# Mutations in a minibinder against a CENP-V/GFA domain-containing protein

The target is a CENP-V/GFA domain-containing protein from Agaricomycetes, or possibly one domain of it, and the binder is a 66-residue helical minibinder.

Target sequence: MSSLPFHGSCLCGKVVFEVDAAPVTVSVCHCKNCKKYTGTAFTTNVVFPANSIKITKGEDLVKTYHDAVQDSGNAIPRHFCTECGAPLFNTNGDFGKTTAVFYGALDDFNVPGEAEKQPQVEYYAKDRSSWVHPLEGALQASTKPGR

Starting binder sequence: GEEARKKFQYLLDKVFEAYLNADKKEFDKAVKEAEEFLKKNPDLEGSIEARKLRTLIRIGPYYLPQ

Co-folded model of the target and the binder:
């Protein structure tokens, strides 16, 4: 069982951050922007309350891409390491209430056997690739609340 | 029983529909109804449906407008 804070890092190790909160949930997102941004068939996100992240190393290497395609006037700030390109987290989620950290960026979440690490909800299931099967026991949302 | 599980699934579906529709008033009402049913049917506490309900209760405050 992990204790707070959780620790995360980019691929090259030059960006290191901590998350000082328990997760709200773990989600899978099948939306097209998530696929394009990460180059994967879906993303896995550990969702935390807003303002839970503290960058402890390499803050000047973190750049923000403001993805405005989702909502008019409501850009999704996507944060990544400029040295290795690794996507890290998206802030200002869910009316400003959450921050989503990519599962692979959280070093503590690579520990086998923790039930909190299994995704509990899949968003944008309408865009799921045909060869990807729904996770048994997870809520299946065609889009996301608030569209 | 099987009938209780089917009734609970129906109540869960109402919670989830309200969540997807971003309808906080209906979400809160449906959660209360589902929670009351679960209290009366404690054998369902270990079910997949109960786990999904607990997830919705946890995420709803973050994903629903005020």
């Amino acid at each position: 069982m992990s204790s707070l804070p959780f620790h995360g890092s980019c691929l090259c190790g030059k960006v290191v951050f901590e998350v000082d909160a328990a997760p709200v949930t773990v989600s899978v997102c099948h939306c097209k922007n998530c696929k394009k941004y990460t180059g994967t068939a879906f993303t896995t996100n550990v969702v935390f309350p807003a303002n839970s992240i503290k960058i402890t190393k390499g803050e000047d290497l973190v750049k923000t891409y403001h993805d405005a395609v989702q909502d008019s006037g409501n850009a999704i700030p996507r944060h990544f390491c400029t040295e290795c390109g690794a996507p890290l987290f998206n802030t200002n989620g869910d009316f400003g209430k959450t921050t989503a950290v990519f599962y692979g960026a959280l070093d503590d979440f690579n520990v086998p056997g923790e039930a909190e690490k299994q995704p509990q909800v899949e968003y944008y299931a309408k865009d799921r690739s045909s060869w990807v099967h729904p996770l048994e026991g997870a809520l299946q949302a065609s889009t996301k609340p608030g569209r | 029983g099987e009938e209780a599980r089917k009734k609970f699934q129906y109540l869960l579906d109402k919670v989830f529909e309200a969540y997807l529709n971003a309808d906080k008033k209906e979400f809160d009402k449906a959660v209360k109804e589902a929670e009351e049913f679960l209290k009366k049917n404690p054998d369902l506490e270990g079910s997949i449906e109960a786990r999904k309900l607990r997830t919705l209760i946890r995420i709803g405050p973050y994903y629903l407008p005020q």

The site combines target strand residues, including V24, T25, P49, T98 and Y123, with loop residues D94, F95, K97, Q120 and the stretch from G137 to G146. In helix 1 of the starting binder, F16 and L20 lie against target L139 to A141, while Y19 meets target Y123 and P145. In helix 3, K52, T55 and L56 gather around target L139, and the binder segment from R58 to L64 reaches the target's strands, D94 and K97.

All structures and binding changes described here are computed predictions, not experimental observations.

## R to K at position 51 and I to S at position 59

Once these mutations are made, the predicted interaction with the target is severely undermined. Binder I59 originally rests on target T25, whereas R51 only grazes target E136 and G137. The mutant cannot be placed reliably on the target. Losing the nonpolar bulk of I59 is a plausible cause, but the two mutations are not separated.

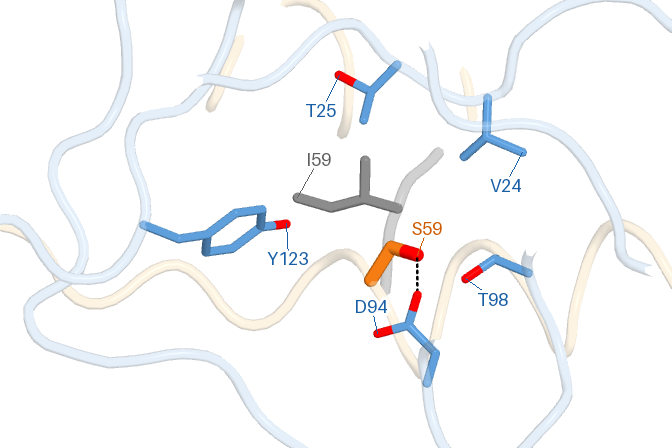
I to S at position 59 near target V24, T25 and Y123, with the old side chain gray, the new one orange and target residues blue. Throughout, dashed lines are the polar contacts of just the one model drawn; a bond that most other predictions lack is treated as absent in the text.

## T to N at position 55 and Y to H at position 62

Predicted binding under this pair of mutations is greatly impaired. In the starting design, binder T55 touches target Q120 and L139, and binder Y62 covers target V24, P49 and T98. Both replacements may suit these largely nonpolar contacts poorly, but no dependable binding arrangement emerges, and neither can be blamed alone.

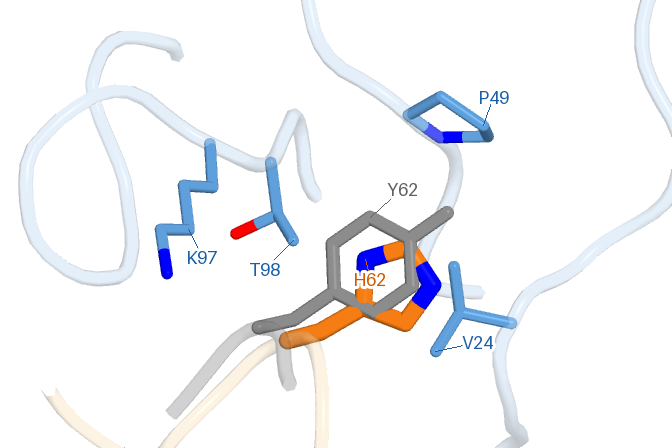
Y to H at position 62, with target V24, P49, K97 and T98.

## N to D at position 21

Following this mutation, the modelled complex shows essentially unchanged binding. Neither side chain at this helix 1 position keeps a steady contact with the target, so the added negative charge appears to matter little. The starting design remains the running best.

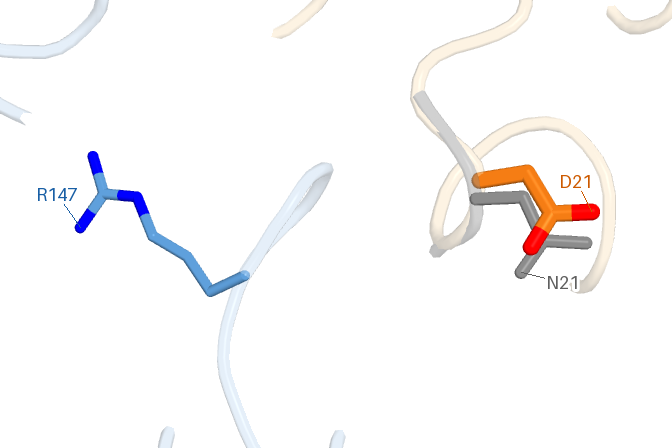
N to D at position 21, with target R147.

## Y to N at position 63

The sequence containing N63 is predicted to bind about as tightly as the running best. The tyrosine, in helix 3, lies against target D94, Y123, K144 and P145. Asparagine instead hydrogen-bonds to D94, and binder Y62 loses contact with target P49. The new bond may offset the lost packing. The mutation is not retained.

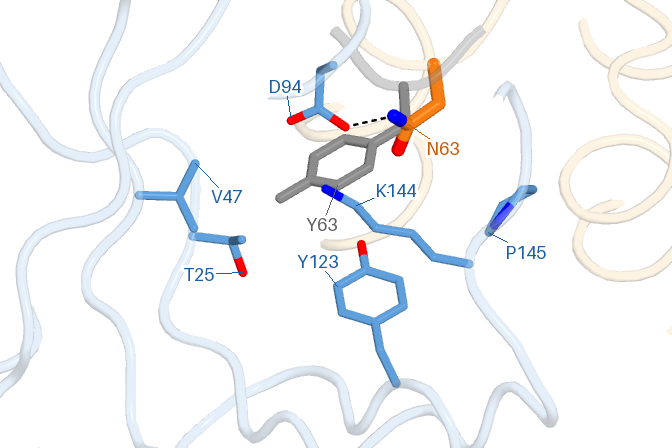
Y to N at position 63, with target D94, Y123, K144 and P145.

## F to L at position 8 and L to V at position 53

For this mutant, predicted affinity relative to the running best rises. Neither position 8 in helix 1 nor position 53 in helix 3 steadily touches the target, before or after, so interface contacts do not explain the gain. The smaller hydrophobic side chains might adjust how the binder's helices fit together. Both mutations are carried forward in the new running best.

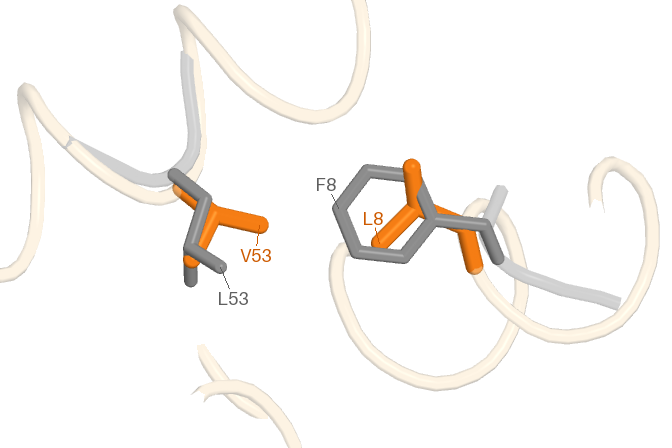
F to L at position 8 and L to V at position 53, with no target residue near enough to draw.

## Y to F at position 62

After this mutation, the binder is expected to roughly match the running best in affinity. Phenylalanine covers target V24, P49 and T98 just as tyrosine does, suggesting that the ring supplies the useful contact and the hydroxyl is dispensable. The running best keeps Y62.

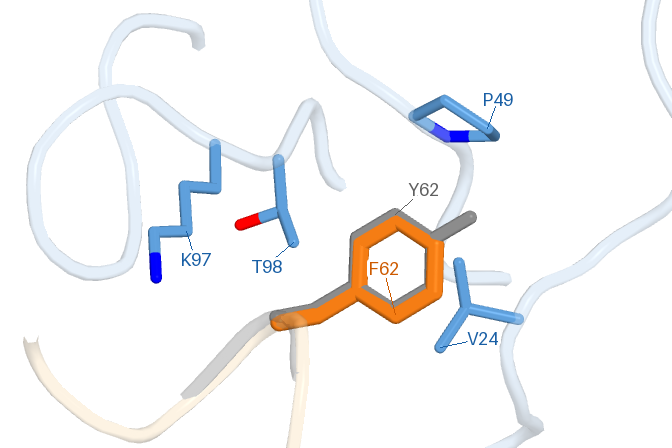
Y to F at position 62, with target V24, P49, K97 and T98.

## F to S at position 16

Once serine is introduced here, the computed interaction is greatly weakened. Binder F16 extends from helix 1 over target L139, Q140 and A141, whereas S16 makes no lasting contact. A small polar side chain probably cannot replace the broad nonpolar face that the ring presents to this loop.

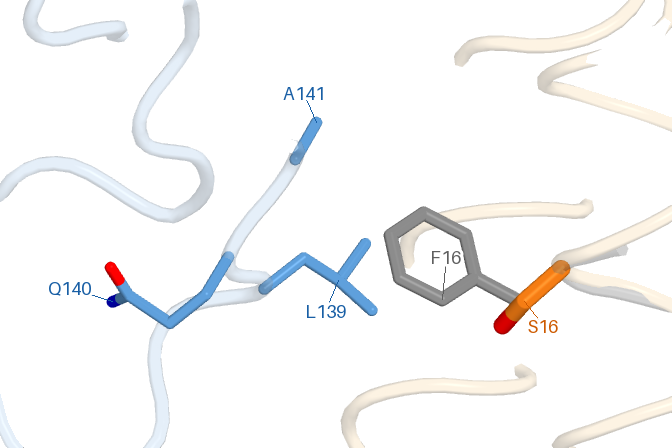
F to S at position 16, with target L139, Q140 and A141.

## L to M at position 20

Predicted binding under this mutation is improved. In the running best, binder L20 forms a backbone-to-backbone hydrogen bond with target G146. Methionine keeps that bond and adds packing against target A141, T143 and K144, although binder Y63 loses its contact with K144. The longer, flexible side chain seems to follow the loop better than branched leucine. M20 joins L8 and V53 in the running best.

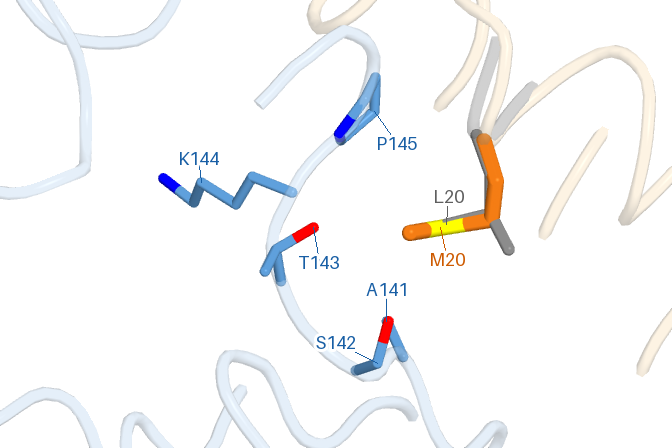
L to M at position 20, with target A141 through P145.

## Y to F at position 62 and Y to R at position 63

Following these mutations, the modelled complex shows impaired binding. Binder F62 keeps target V24 and T98 but loses P49. Where Y63 lay against target D94 and Y123, R63 forms a salt bridge with D94 and a hydrogen bond to the target's P145 backbone, but leaves Y123 and brings its positive charge near target K144.

Elsewhere, binder T55 gains target Q120, while binder M20 loses target K144 and G146, and binder A22 loses its packing against target P145. Because F62 alone was neutral in an earlier running best, arginine is the likelier cause, perhaps through charge repulsion and disturbance of neighbouring contacts.

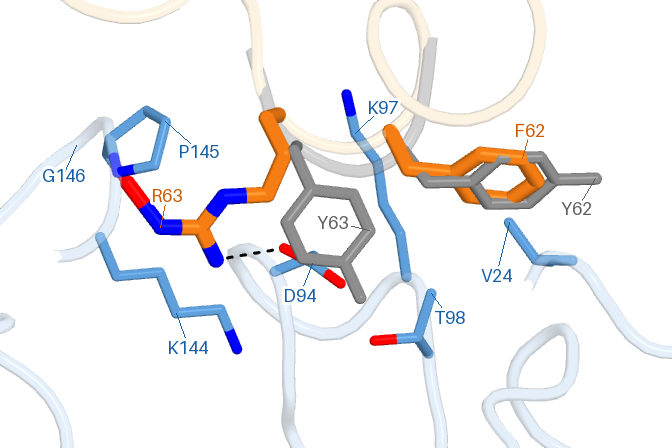
Y to F at position 62 and Y to R at position 63, with target V24, D94, T98, K144 and P145.

## R to A at position 58 and L to E at position 64

The sequence containing A58 and E64 is predicted to bind more loosely. Binder R58 hydrogen-bonds to the backbone of target V24, and the backbone of binder L64 bonds to target K97. Both bonds give way to glancing contacts. Binder Y63 also shifts from target D94 and Y123 to P145, which binder A22 leaves, and binder T55 gains target Q120. The lost bonds may explain the decline, though neither mutation is isolated.

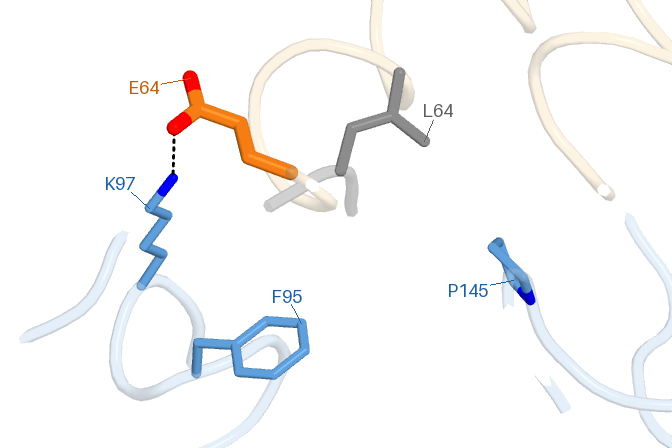
L to E at position 64, with target F95, K97 and P145.

## E to R at position 33

For this mutant, computed affinity stays about level with the running best. Position 33 lies in helix 2 and has no steady target contact with either residue, which probably explains why reversing its charge is tolerated. E33 is kept.

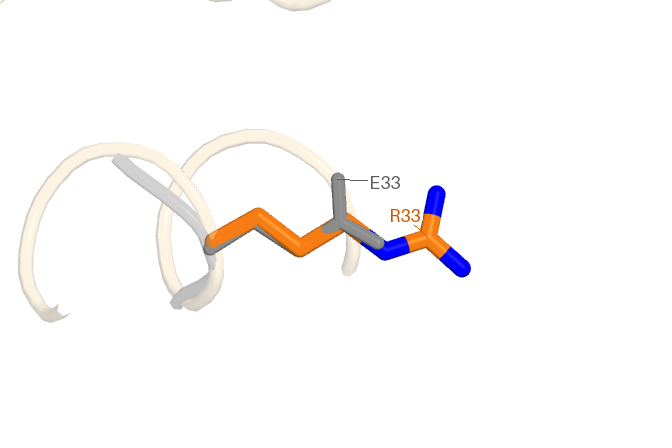
E to R at position 33, with no target residue near enough to draw.

## Y to E at position 62

After this mutation, the binder shows a predicted loss in affinity. Packing against target V24, P49 and T98 is replaced by a hydrogen bond from the E62 backbone to target K97. Binder A22 and Y63 also lose target P145 and Y123, respectively. A charged carboxylate appears to be a poor substitute for a ring on this mostly nonpolar patch.

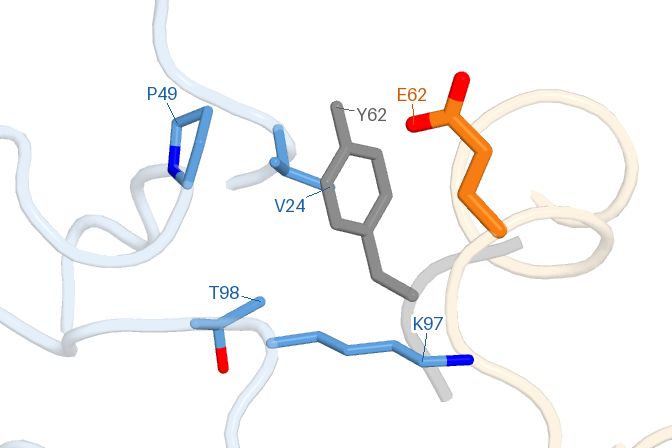
Y to E at position 62, with target V24, P49, K97 and T98.

## F to Y at position 16

Once this mutation is made, the modelled interaction is severely undermined. Binder Y16 hydrogen-bonds to the backbone of target Q140 but gives up the packing of F16 against target L139, Q140 and A141. Binder T55 gains target Q120. Accommodating the hydroxyl may displace the ring, at a cost that the new contacts do not repay.

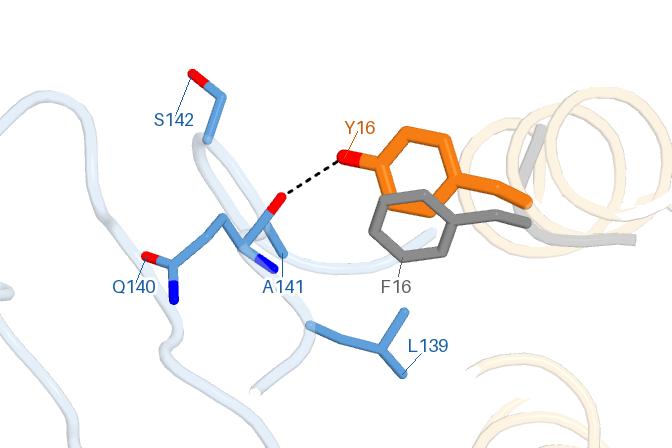
F to Y at position 16, with target L139 through S142.

## Y to V at position 62

Computed binding under this mutation is impaired. Valine still touches target V24 but does not reach P49 or T98, and binder A22 loses target P145. Given that phenylalanine is tolerated, the patch seems to need the breadth of a ring as well as hydrophobicity.

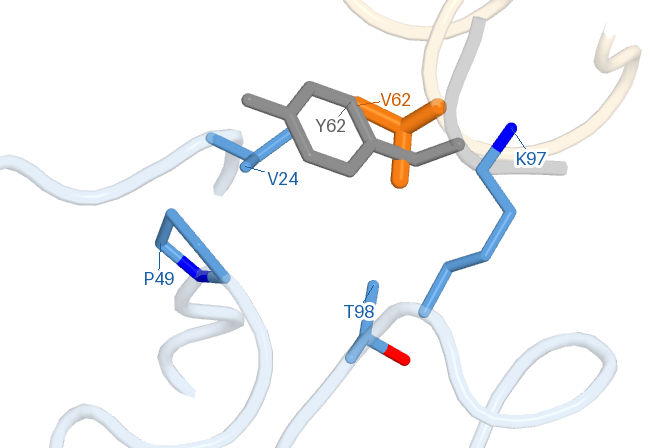
Y to V at position 62, with target V24, P49, K97 and T98.

## P to A at position 65

Following this mutation, the complex shows weaker predicted binding. P65, in the binder's terminal loop, rests on target F95, whereas alanine merely brushes target K97. The backbone bond from binder L64 to K97 disappears, as does the contact of binder A22 with target P145. Binder R58 and Y63 gain packing against target V24 and P145, respectively. Proline may both cover F95 and stiffen the loop so that the neighbouring bond can form.

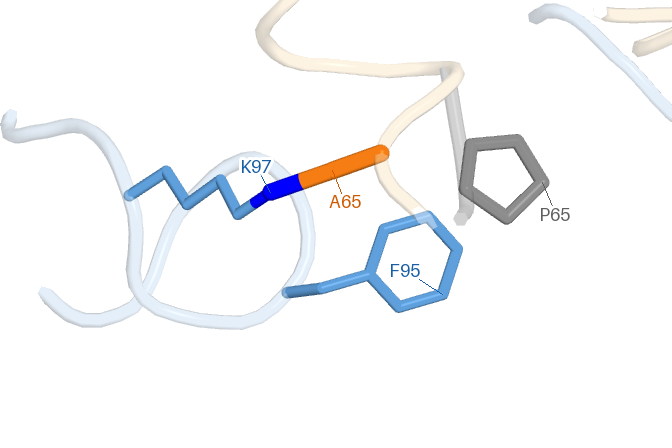
P to A at position 65, with target F95 and K97.

## Y to K at position 19 and P to M at position 65

The sequence containing K19 and M65 is predicted to bind far more loosely. Binder Y19 hydrogen-bonds to target Y123 and lies against it and P145, while binder P65 meets target F95. The mutant yields no trustworthy arrangement of the complex. Exchanging rigid rings for flexible chains could disrupt both regions, but the share of each mutation is unknown.

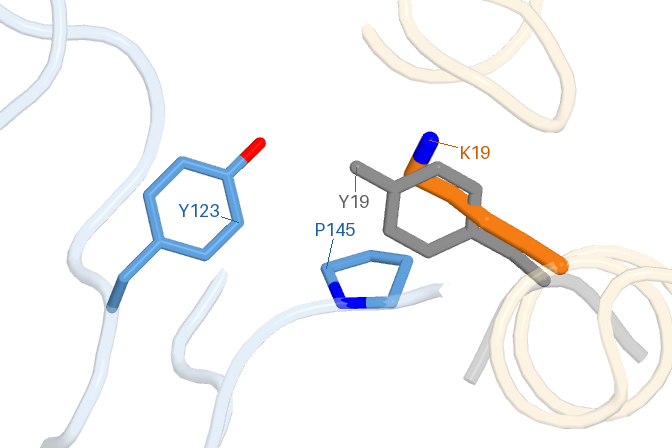
Y to K at position 19, with target Y123 and P145.

## The final design: F to L at position 8, L to M at position 20 and L to V at position 53

The overall best design carries these three mutations. It is predicted to bind far better than the starting design, and its interface is modelled with confidence.

Final binder sequence: GEEARKKLQYLLDKVFEAYMNADKKEFDKAVKEAEEFLKKNPDLEGSIEARKVRTLIRIGPYYLPQ

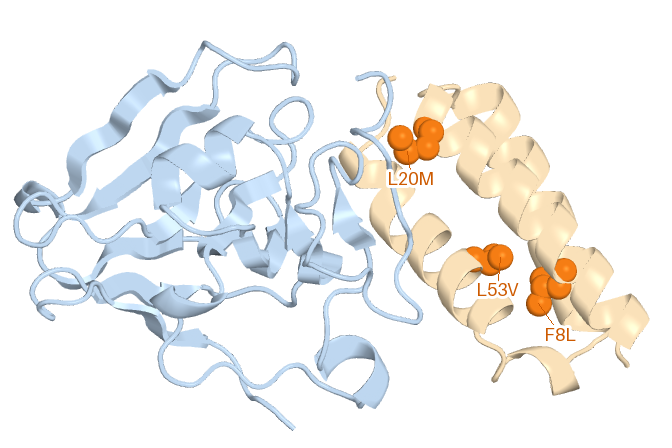
The whole final complex, with the target pale blue, the binder pale orange and side chains that differ from the start as orange spheres.

## What the predictions favor for this target

Along the target's loop from G137 to G146, the predictions favor nonpolar packing, with phenylalanine at binder position 16 and methionine over leucine at position 20. Over target V24, P49 and T98, they favor tyrosine or phenylalanine at binder position 62, and beside target F95 they favor proline at position 65. Binder position 63 accepts tyrosine or, at least in the starting design, asparagine. Away from the interface, L8 and V53 help as a pair, while the charge changes tried at positions 21 and 33 make little difference.

Binder Y19, T55, R58, I59 and L64 supply packing or hydrogen bonds and appear worth preserving, although each is changed only in a double mutant. The predictions argue against serine or tyrosine at position 16, glutamate or valine at 62, alanine at 65 and probably arginine at 63, near target K144. Across these mutants, trading ring packing for a new polar bond at best preserves predicted affinity and more often lowers it.